# Designing a minibinder against an Aequorivita RelE/ParE toxin

The target is a RelE/ParE family toxin from a type II toxin-antitoxin system of Aequorivita. Its site is a largely hydrophobic face of strands, bordered by loops and a charged helix.

Target sequence: MQRPFRGKILKKSCLRTYKIKVLARARKEILEARNLYEARRKGFGKLFSLELQSEIERIGTNPFLFKKNEFGFSEIPMKRFPHLIIYSCIEDSIVIASIFHTSQNPKKKPR

Starting binder, 64 residues: SMEEYAKDFLSLSEEEVSNMNKKQKKIYKEGVKKAKKIAKKSSPYTYHLFLLKMFVQLEQAANQ

Folding the sequences together gives this model.
């Protein structure tokens, strides 16, 4: 006879508040991407920033939904832009390590 | 580019390295050795991830 399932009360990780830290490399990459997209079309830099903020908020809600690669980073593709958000959760902080432009790597990891 | 990915980690000045604590210097020296091997054998993306890992470790060790 199997023991009863403990159920939904085990979703404690979804209730944590995480501090967001954006490393210097990621900050530089964000600025460069915003400038790139704004130069390609007026308003696209703002769209990039808005989608990035939305994805970071989603990561803050549950940083463990996205599996870690062999280097200990989780990777989430942006929906409208060819970038991966590369982050790690360290104790009570989410460290945004890189916003990697996928077209710079022809062997990029697809999602 | 590959040169851009290597620049942040492998191009630290002698002054920047001399200002590292003991734990940081160990991480840096081992990381440079490994980076040369990985650059020859890995995709640019894998190399990028390796450098990010080393950079995060250096930052964590800075407060020792």
């Amino acid at each position: 006879m199997q023991r009863p399932f403990r159920g939904k009360i085990l979703k404690k990780s979804c209730l944590r508040t995480y501090k967001i830290k954006v490393l210097a490399r990621a900050r530089k990459e964000i600025l460069e991407a915003r400038n790139l997209y704004e130069a390609r079309r007026k308003g696209f830099g703002k769209l990039f920033s808005l989608e990035l903020q939305s994805e970071i908020e989603r990561i803050g809600t549950n940083p463990f939904l996205f599996k870690k690669n062999e280097f200990g980073f989780s990777e989430i593709p942006m929906k409208r832009f060819p970038h991966l958000i590369i982050y790690s959760c360290i104790e009570d902080s989410i460290v945004i390590a890189s916003i990697f432009h996928t077209s710079q790597n022809p062997k990029k990891k697809p999602r | 580019s590959m040169e851009e990915y290597a620049k942040d980690f492998l191009s630290l000045s002698e002054e920047e390295v001399s200002n590292m604590n003991k734990k940081q210097k160990k991480i840096y020296k081992e990381g440079v050795k490994k980076a040369k091997k990985i650059a020859k054998k890995s995709s640019p993306y894998t190399y990028h991830l390796f450098l990010l890992k080393m950079f995060v470790q250096l930052e964590q060790a800075a407060n020792q």

The binder initially laid helix 4 across the strands, with helix 1 alongside. All structures and binding effects here are computed estimates that experiments would have to confirm. Each mutant was compared with the parent sequence, meaning the best binder so far.

## Helix 4 and its neighbours

Changing threonine 46 to phenylalanine and phenylalanine 50 to proline gave far weaker computed binding. Both original residues had rested on target Phe71, and the mutant had no reliable placement. Proline, lacking a backbone NH, may have disrupted the helix.

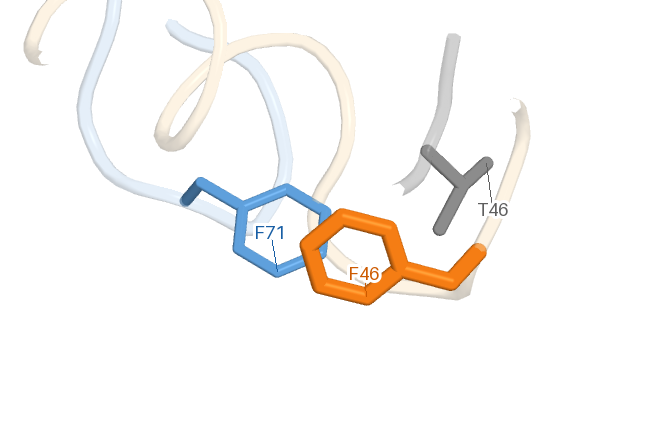
Threonine 46 to phenylalanine, overlaid on the parent pose near target Phe71, with the old side chain gray, the new orange and target residues blue. Dashes in these pictures mark polar contacts in a single prediction; the text counts only contacts that most of the models share.

With aspartate 8 to tryptophan, tyrosine 45 to methionine and valine 56 to tryptophan, binding probably deteriorated greatly. No dependable pose emerged. The changes removed the groups that formed a salt bridge to target Arg25 and a hydrogen bond to target Glu75, and added bulk beside target Phe73. Any could have mattered.

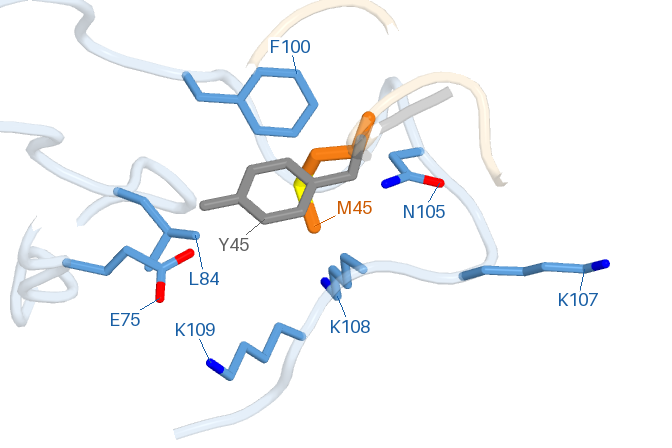
Tyrosine 45 to methionine, overlaid on the parent pose near target Glu75, Leu84 and Phe100.

The next mutant combined tyrosine 5 to leucine with leucine 49 to aspartate; predicted affinity fell far below the parent's. Tyr5 had touched target Phe100, and Leu49 target Phe71 and Ile86. The pose became uncertain, plausibly because burying a carboxylate against hydrophobic residues is costly.

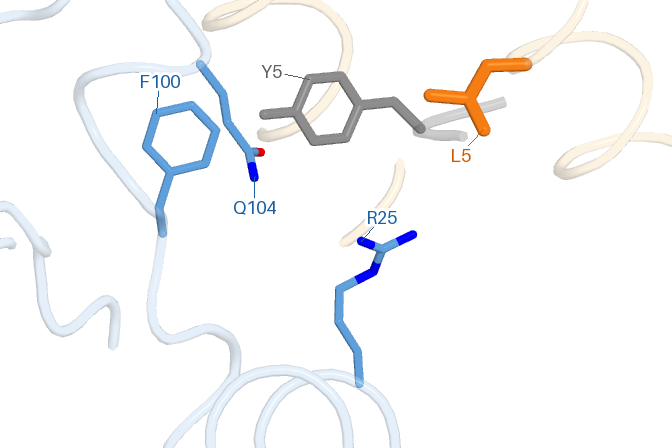
Tyrosine 5 to leucine, overlaid on the parent pose near target Arg25 and Phe100.

Serine 43 to valine was computed to bind much more weakly. This loop serine had no stable target contact and the mutant could not be placed reliably, so contacts offer no explanation. Branched valine may suit the turn before helix 4 poorly.

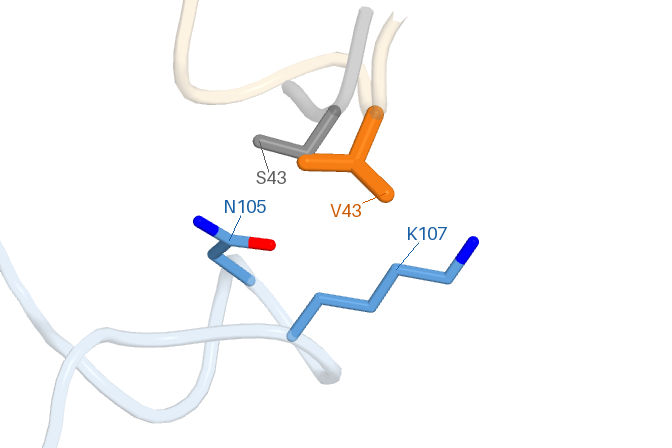
Serine 43 to valine, overlaid on the parent pose near target Asn105 and Lys107.

For glutamate 59 to isoleucine, binding probably improved. Both side chains only grazed target Leu23, and binder Phe50 loosened against target Phe71. Removing a charge beside a hydrophobic patch may explain the gain. This mutant became the parent.

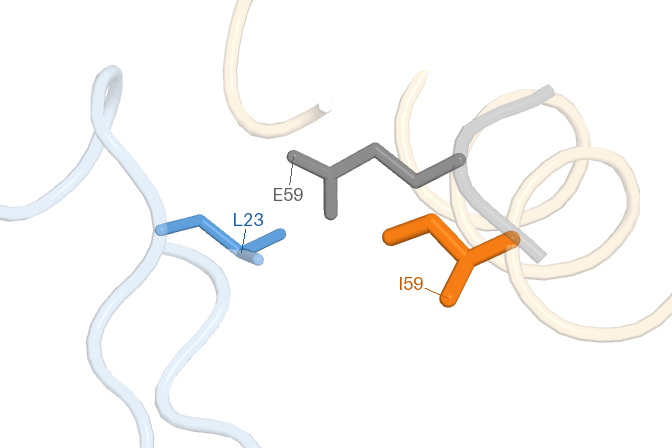
Glutamate 59 to isoleucine, beside target Leu23.

Leucine 49 to alanine lowered predicted affinity sharply. Leucine had bridged target Phe71 and Ile86, whereas alanine gave no trustworthy pose. Since this change came alone, it suggests that a methyl group is too small to fill that space.

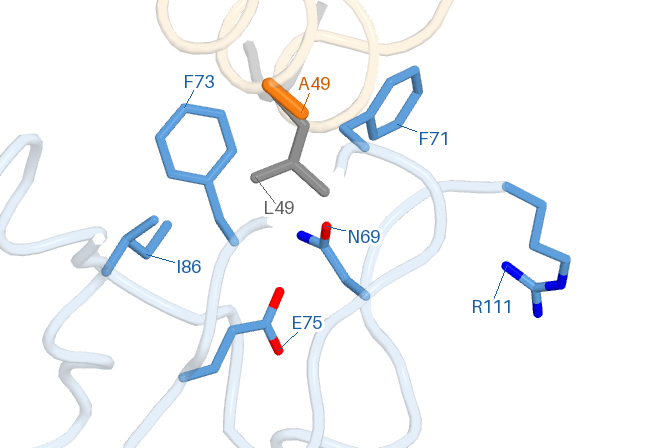
Leucine 49 to alanine, near target Phe71, Phe73 and Ile86.

Far weaker binding was computed for methionine 2 to tyrosine with valine 56 to phenylalanine. Position 2 stayed off the target. Valine had touched target Phe73, and the new ring also reached Leu23, Ile90, Val95 and Ala97. However, the binder shifted, parting its Tyr45 from target Ile86 and its Gln60 from target Ile90. The ring may have wedged the helix out of place.

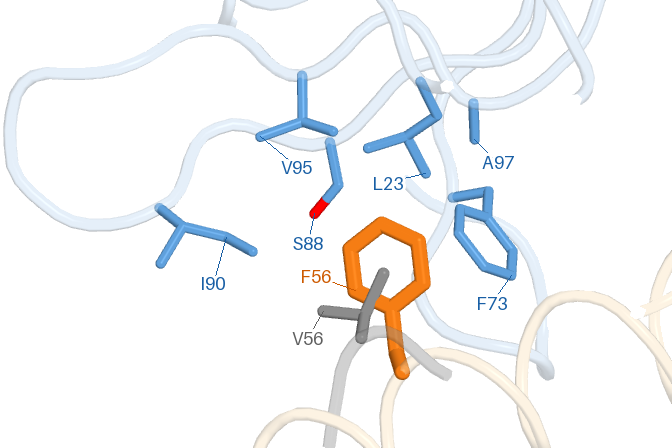
Valine 56 to phenylalanine, among target Leu23, Phe73, Ile90, Val95 and Ala97.

With isoleucine 59 to methionine, binding probably stayed about the same. Methionine settled against target Leu23 and Val95, where isoleucine had only brushed Leu23. Hydrophobic character seemed to matter more than reach, and the parent kept Ile59.

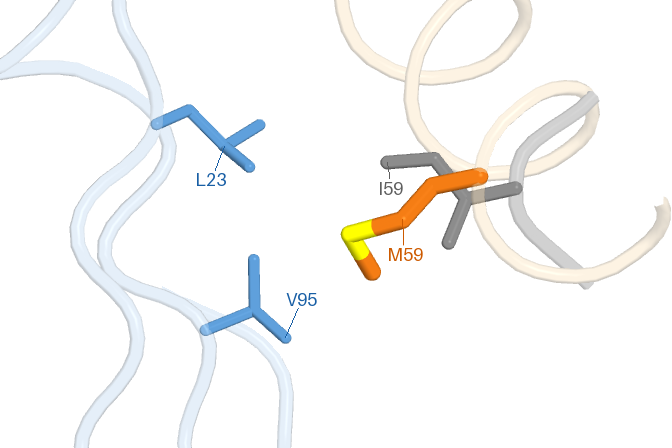
Isoleucine 59 to methionine, beside target Leu23 and Val95.

## The Arg25 edge and the central strands

Methionine 2 to phenylalanine, alanine 6 to valine and histidine 48 to glutamate together cut predicted affinity severely. Met2 had been off the interface, and Ala6 had skimmed target Arg25. His48 had hydrogen-bonded to target Arg25 and Ser98 and leaned on Phe100. The mutant lacked a credible pose, perhaps because glutamate could not replace that ring.

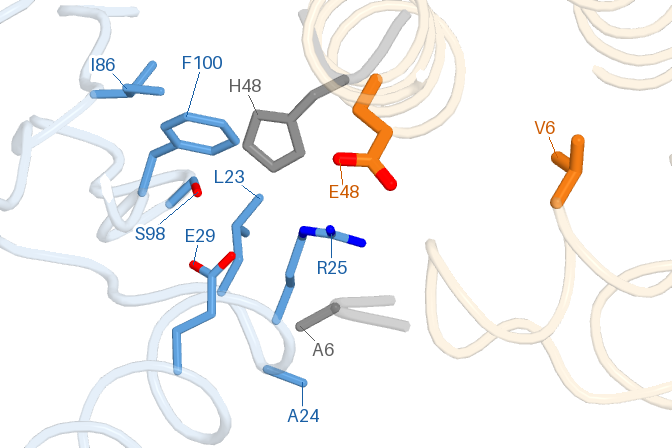
Histidine 48 to glutamate and alanine 6 to valine, overlaid on the parent pose near target Arg25, Ser98 and Phe100.

Computed binding was much weaker for methionine 2 to phenylalanine, aspartate 8 to glutamate and leucine 49 to isoleucine. Neither Phe2 nor Glu8 held the target. Ile49 added target Phe73 to leucine's partners, but the binder moved and its Tyr45 left target Leu84 and Ile86. Branching near the backbone may have fitted poorly.

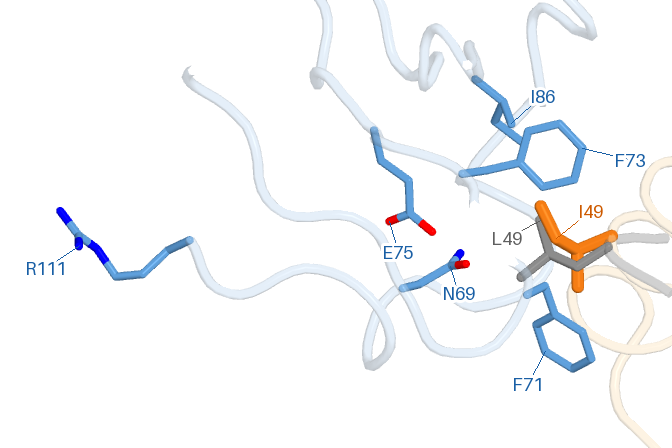
Leucine 49 to isoleucine, near target Phe71, Phe73 and Ile86.

For leucine 49 to isoleucine, phenylalanine 50 to methionine and lysine 53 to arginine, binding probably deteriorated. All three new residues touched target Phe71, but position 49 traded target Ile86 for Phe73. The pose shifted again, and a new salt bridge from binder Asp8 to target Lys28 apparently did not compensate.

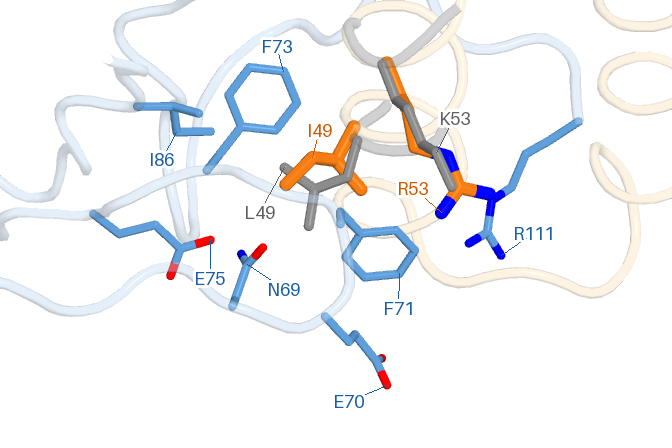
Leucine 49 to isoleucine and lysine 53 to arginine, near target Phe71, Phe73 and Ile86.

Glutamate 3 to leucine, tyrosine 45 to lysine and phenylalanine 55 to glutamine left predicted affinity roughly matched to the parent's. Position 3 made no contact, and position 55 stayed on target Leu23. In a shifted pose, Lys45 kept target Phe100, lost Leu84 and Ile86, and replaced the hydrogen bond to Glu75 with a salt bridge. Charge pairing may have offset the lost packing. The parent was retained.

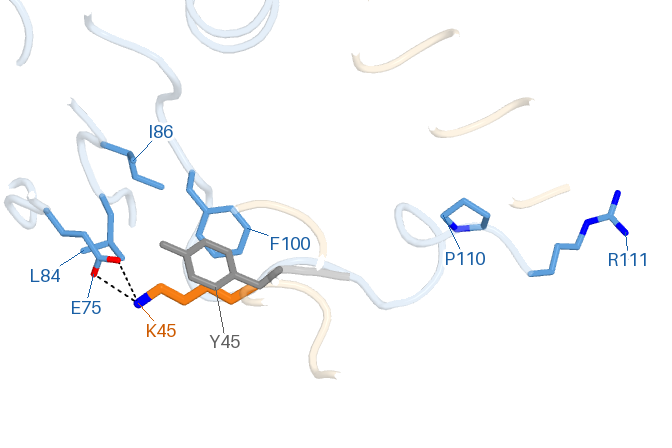
Tyrosine 45 to lysine, near target Glu75, Leu84, Ile86 and Phe100.

## The periphery

Tighter binding was computed for tyrosine 5 to lysine with serine 13 to threonine. Tyr5 had by now drifted off the target, and Lys5 only grazed target Ala24, while position 13 stayed clear. Binder Lys7 gained contact with target Lys28, and binder Ile59 with target Leu23, so the benefit may have been indirect. Both changes were carried forward.

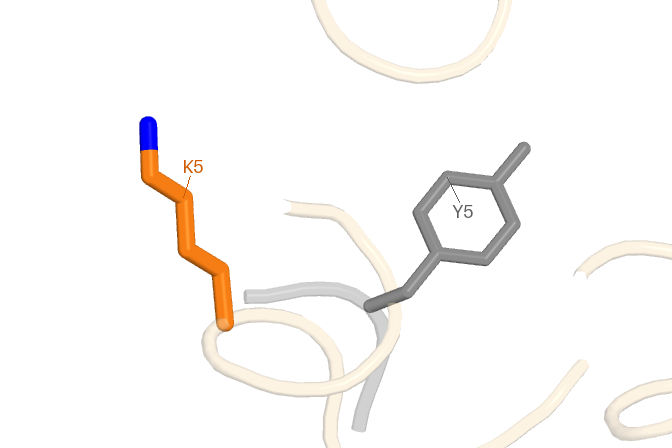
Tyrosine 5 to lysine, with the parent overlaid on the new pose and no target residue near enough to draw.

With glutamate 15 to lysine, tyrosine 28 to phenylalanine and phenylalanine 55 to alanine, binding probably improved. Positions 15 and 28 lay off the interface, and Ala55 kept little of the ring's contact with target Leu23. Target Arg25 lost its salt bridge to binder Asp8 and its hydrogen bond to binder His48, but nestled against binder Phe9 and Leu52. That repacking may have helped, though no single change can be credited. All three entered the parent.

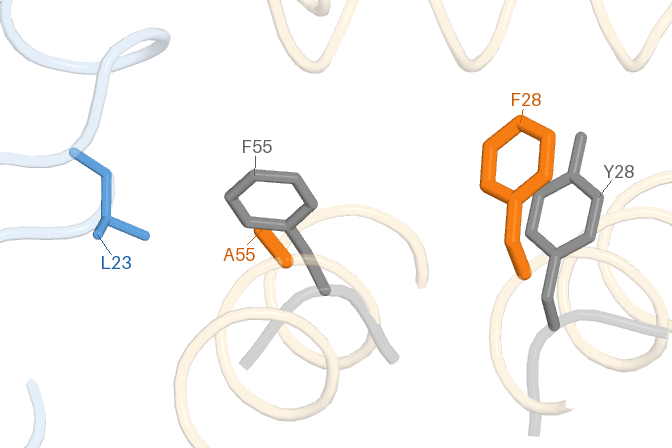
Phenylalanine 55 to alanine and tyrosine 28 to phenylalanine, with target Leu23.

## The centre and rim of the site

Leucine 49 to methionine with leucine 52 to histidine decreased predicted affinity. Met49 kept leucine's partners, but His52 retained only target Phe73 and Ala97, losing Arg25, Ile86 and Ser98. The binder shifted, pulling its Tyr45 from target Glu75, Ile86 and Phe100. A polar ring probably suited this hydrophobic centre poorly.

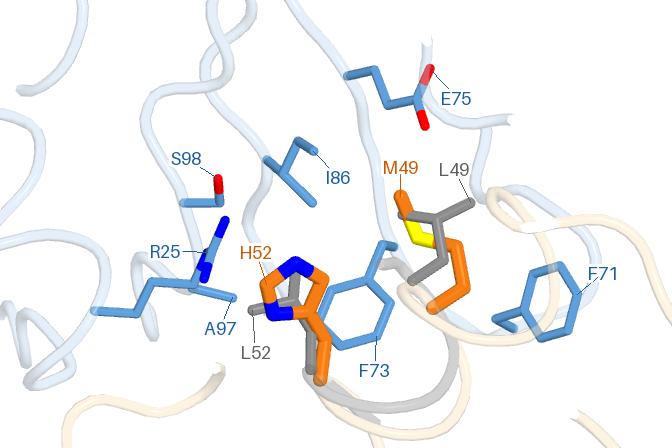
Leucine 52 to histidine and leucine 49 to methionine, near target Phe71, Phe73, Ile86 and Ala97.

Weaker binding was computed for serine 11 to aspartate, asparagine 19 to lysine and alanine 39 to glutamate. Ser11 had brushed target Ala24, and none of the new residues held the target. Target Arg25 returned to binder Asp8 and His48, leaving Phe9 and Leu52, which again suggests that packing around this arginine was preferable.

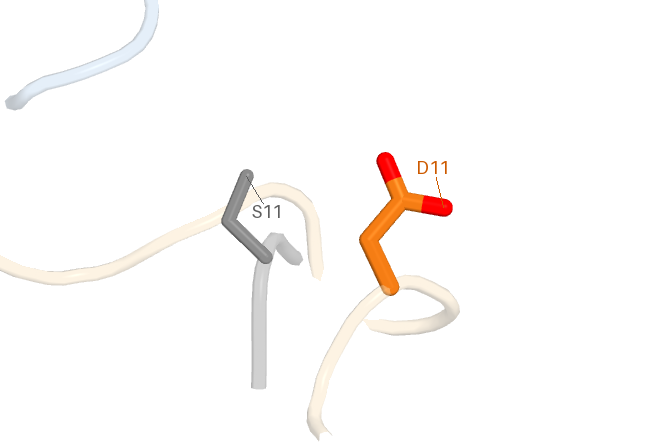
Serine 11 to aspartate, with the parent overlaid on the new pose and no target residue near enough to draw.

For serine 11 to glutamate, tyrosine 45 to glutamine and leucine 49 to valine, binding probably deteriorated greatly. Glu11 gained a salt bridge to target Lys28. However, Gln45 kept only target Phe100, losing Glu75, Leu84 and Ile86, and Val49 exchanged target Ile86 for Phe73. The central losses likely outweighed the gain at the rim.

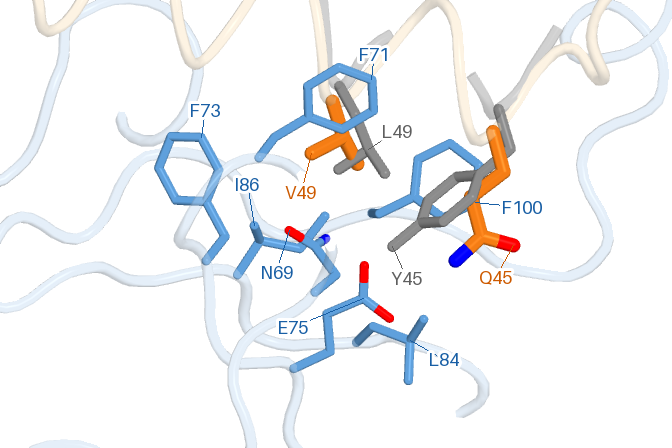
Tyrosine 45 to glutamine and leucine 49 to valine, near target Phe71, Glu75, Ile86 and Phe100.

## What the target wants from a binder

The best design carried Lys5, Thr13, Lys15, Phe28, Ala55 and Ile59. It was predicted to bind far better than the start, with a confidently modelled interface.

Final binder: SMEEKAKDFLSLTEKEVSNMNKKQKKIFKEGVKKAKKIAKKSSPYTYHLFLLKMAVQLIQAANQ

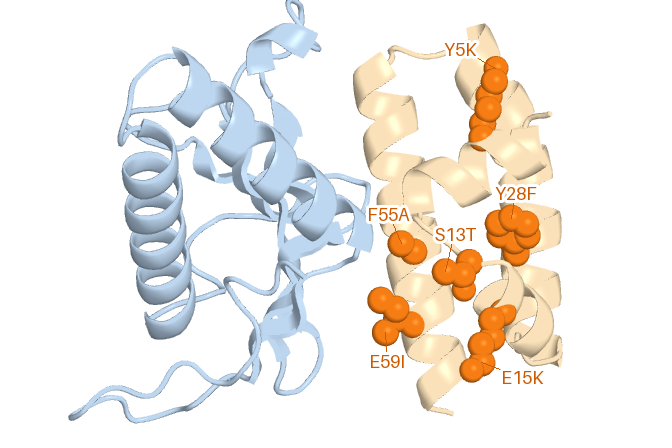
The final complex, with the target pale blue, the binder pale orange and side chains that differ from the start as orange spheres.

The predictions favor an intact helix 4, with leucines at 49 and 52 covering the target's patch of Phe71, Phe73 and Ile86. Binder position 45 appears to need a partner for target Glu75, either tyrosine or possibly lysine, and His48 pairs with target Ser98 and Phe100. Binder Thr46, Phe50 and Lys53 surround target Phe71, while binder Phe9 joins Leu52 against target Arg25. Toward the helix's end, the predictions favor compact valine at 56 and isoleucine or methionine at 59, with room for alanine at 55.

They argue against alanine at 49 and valine at 43. Less certainly, because other changes came along, they disfavor other replacements for Leu49, proline within helix 4, glutamate at 48, histidine at 52, aromatic bulk at 56, and rim salt bridges gained at the expense of central packing.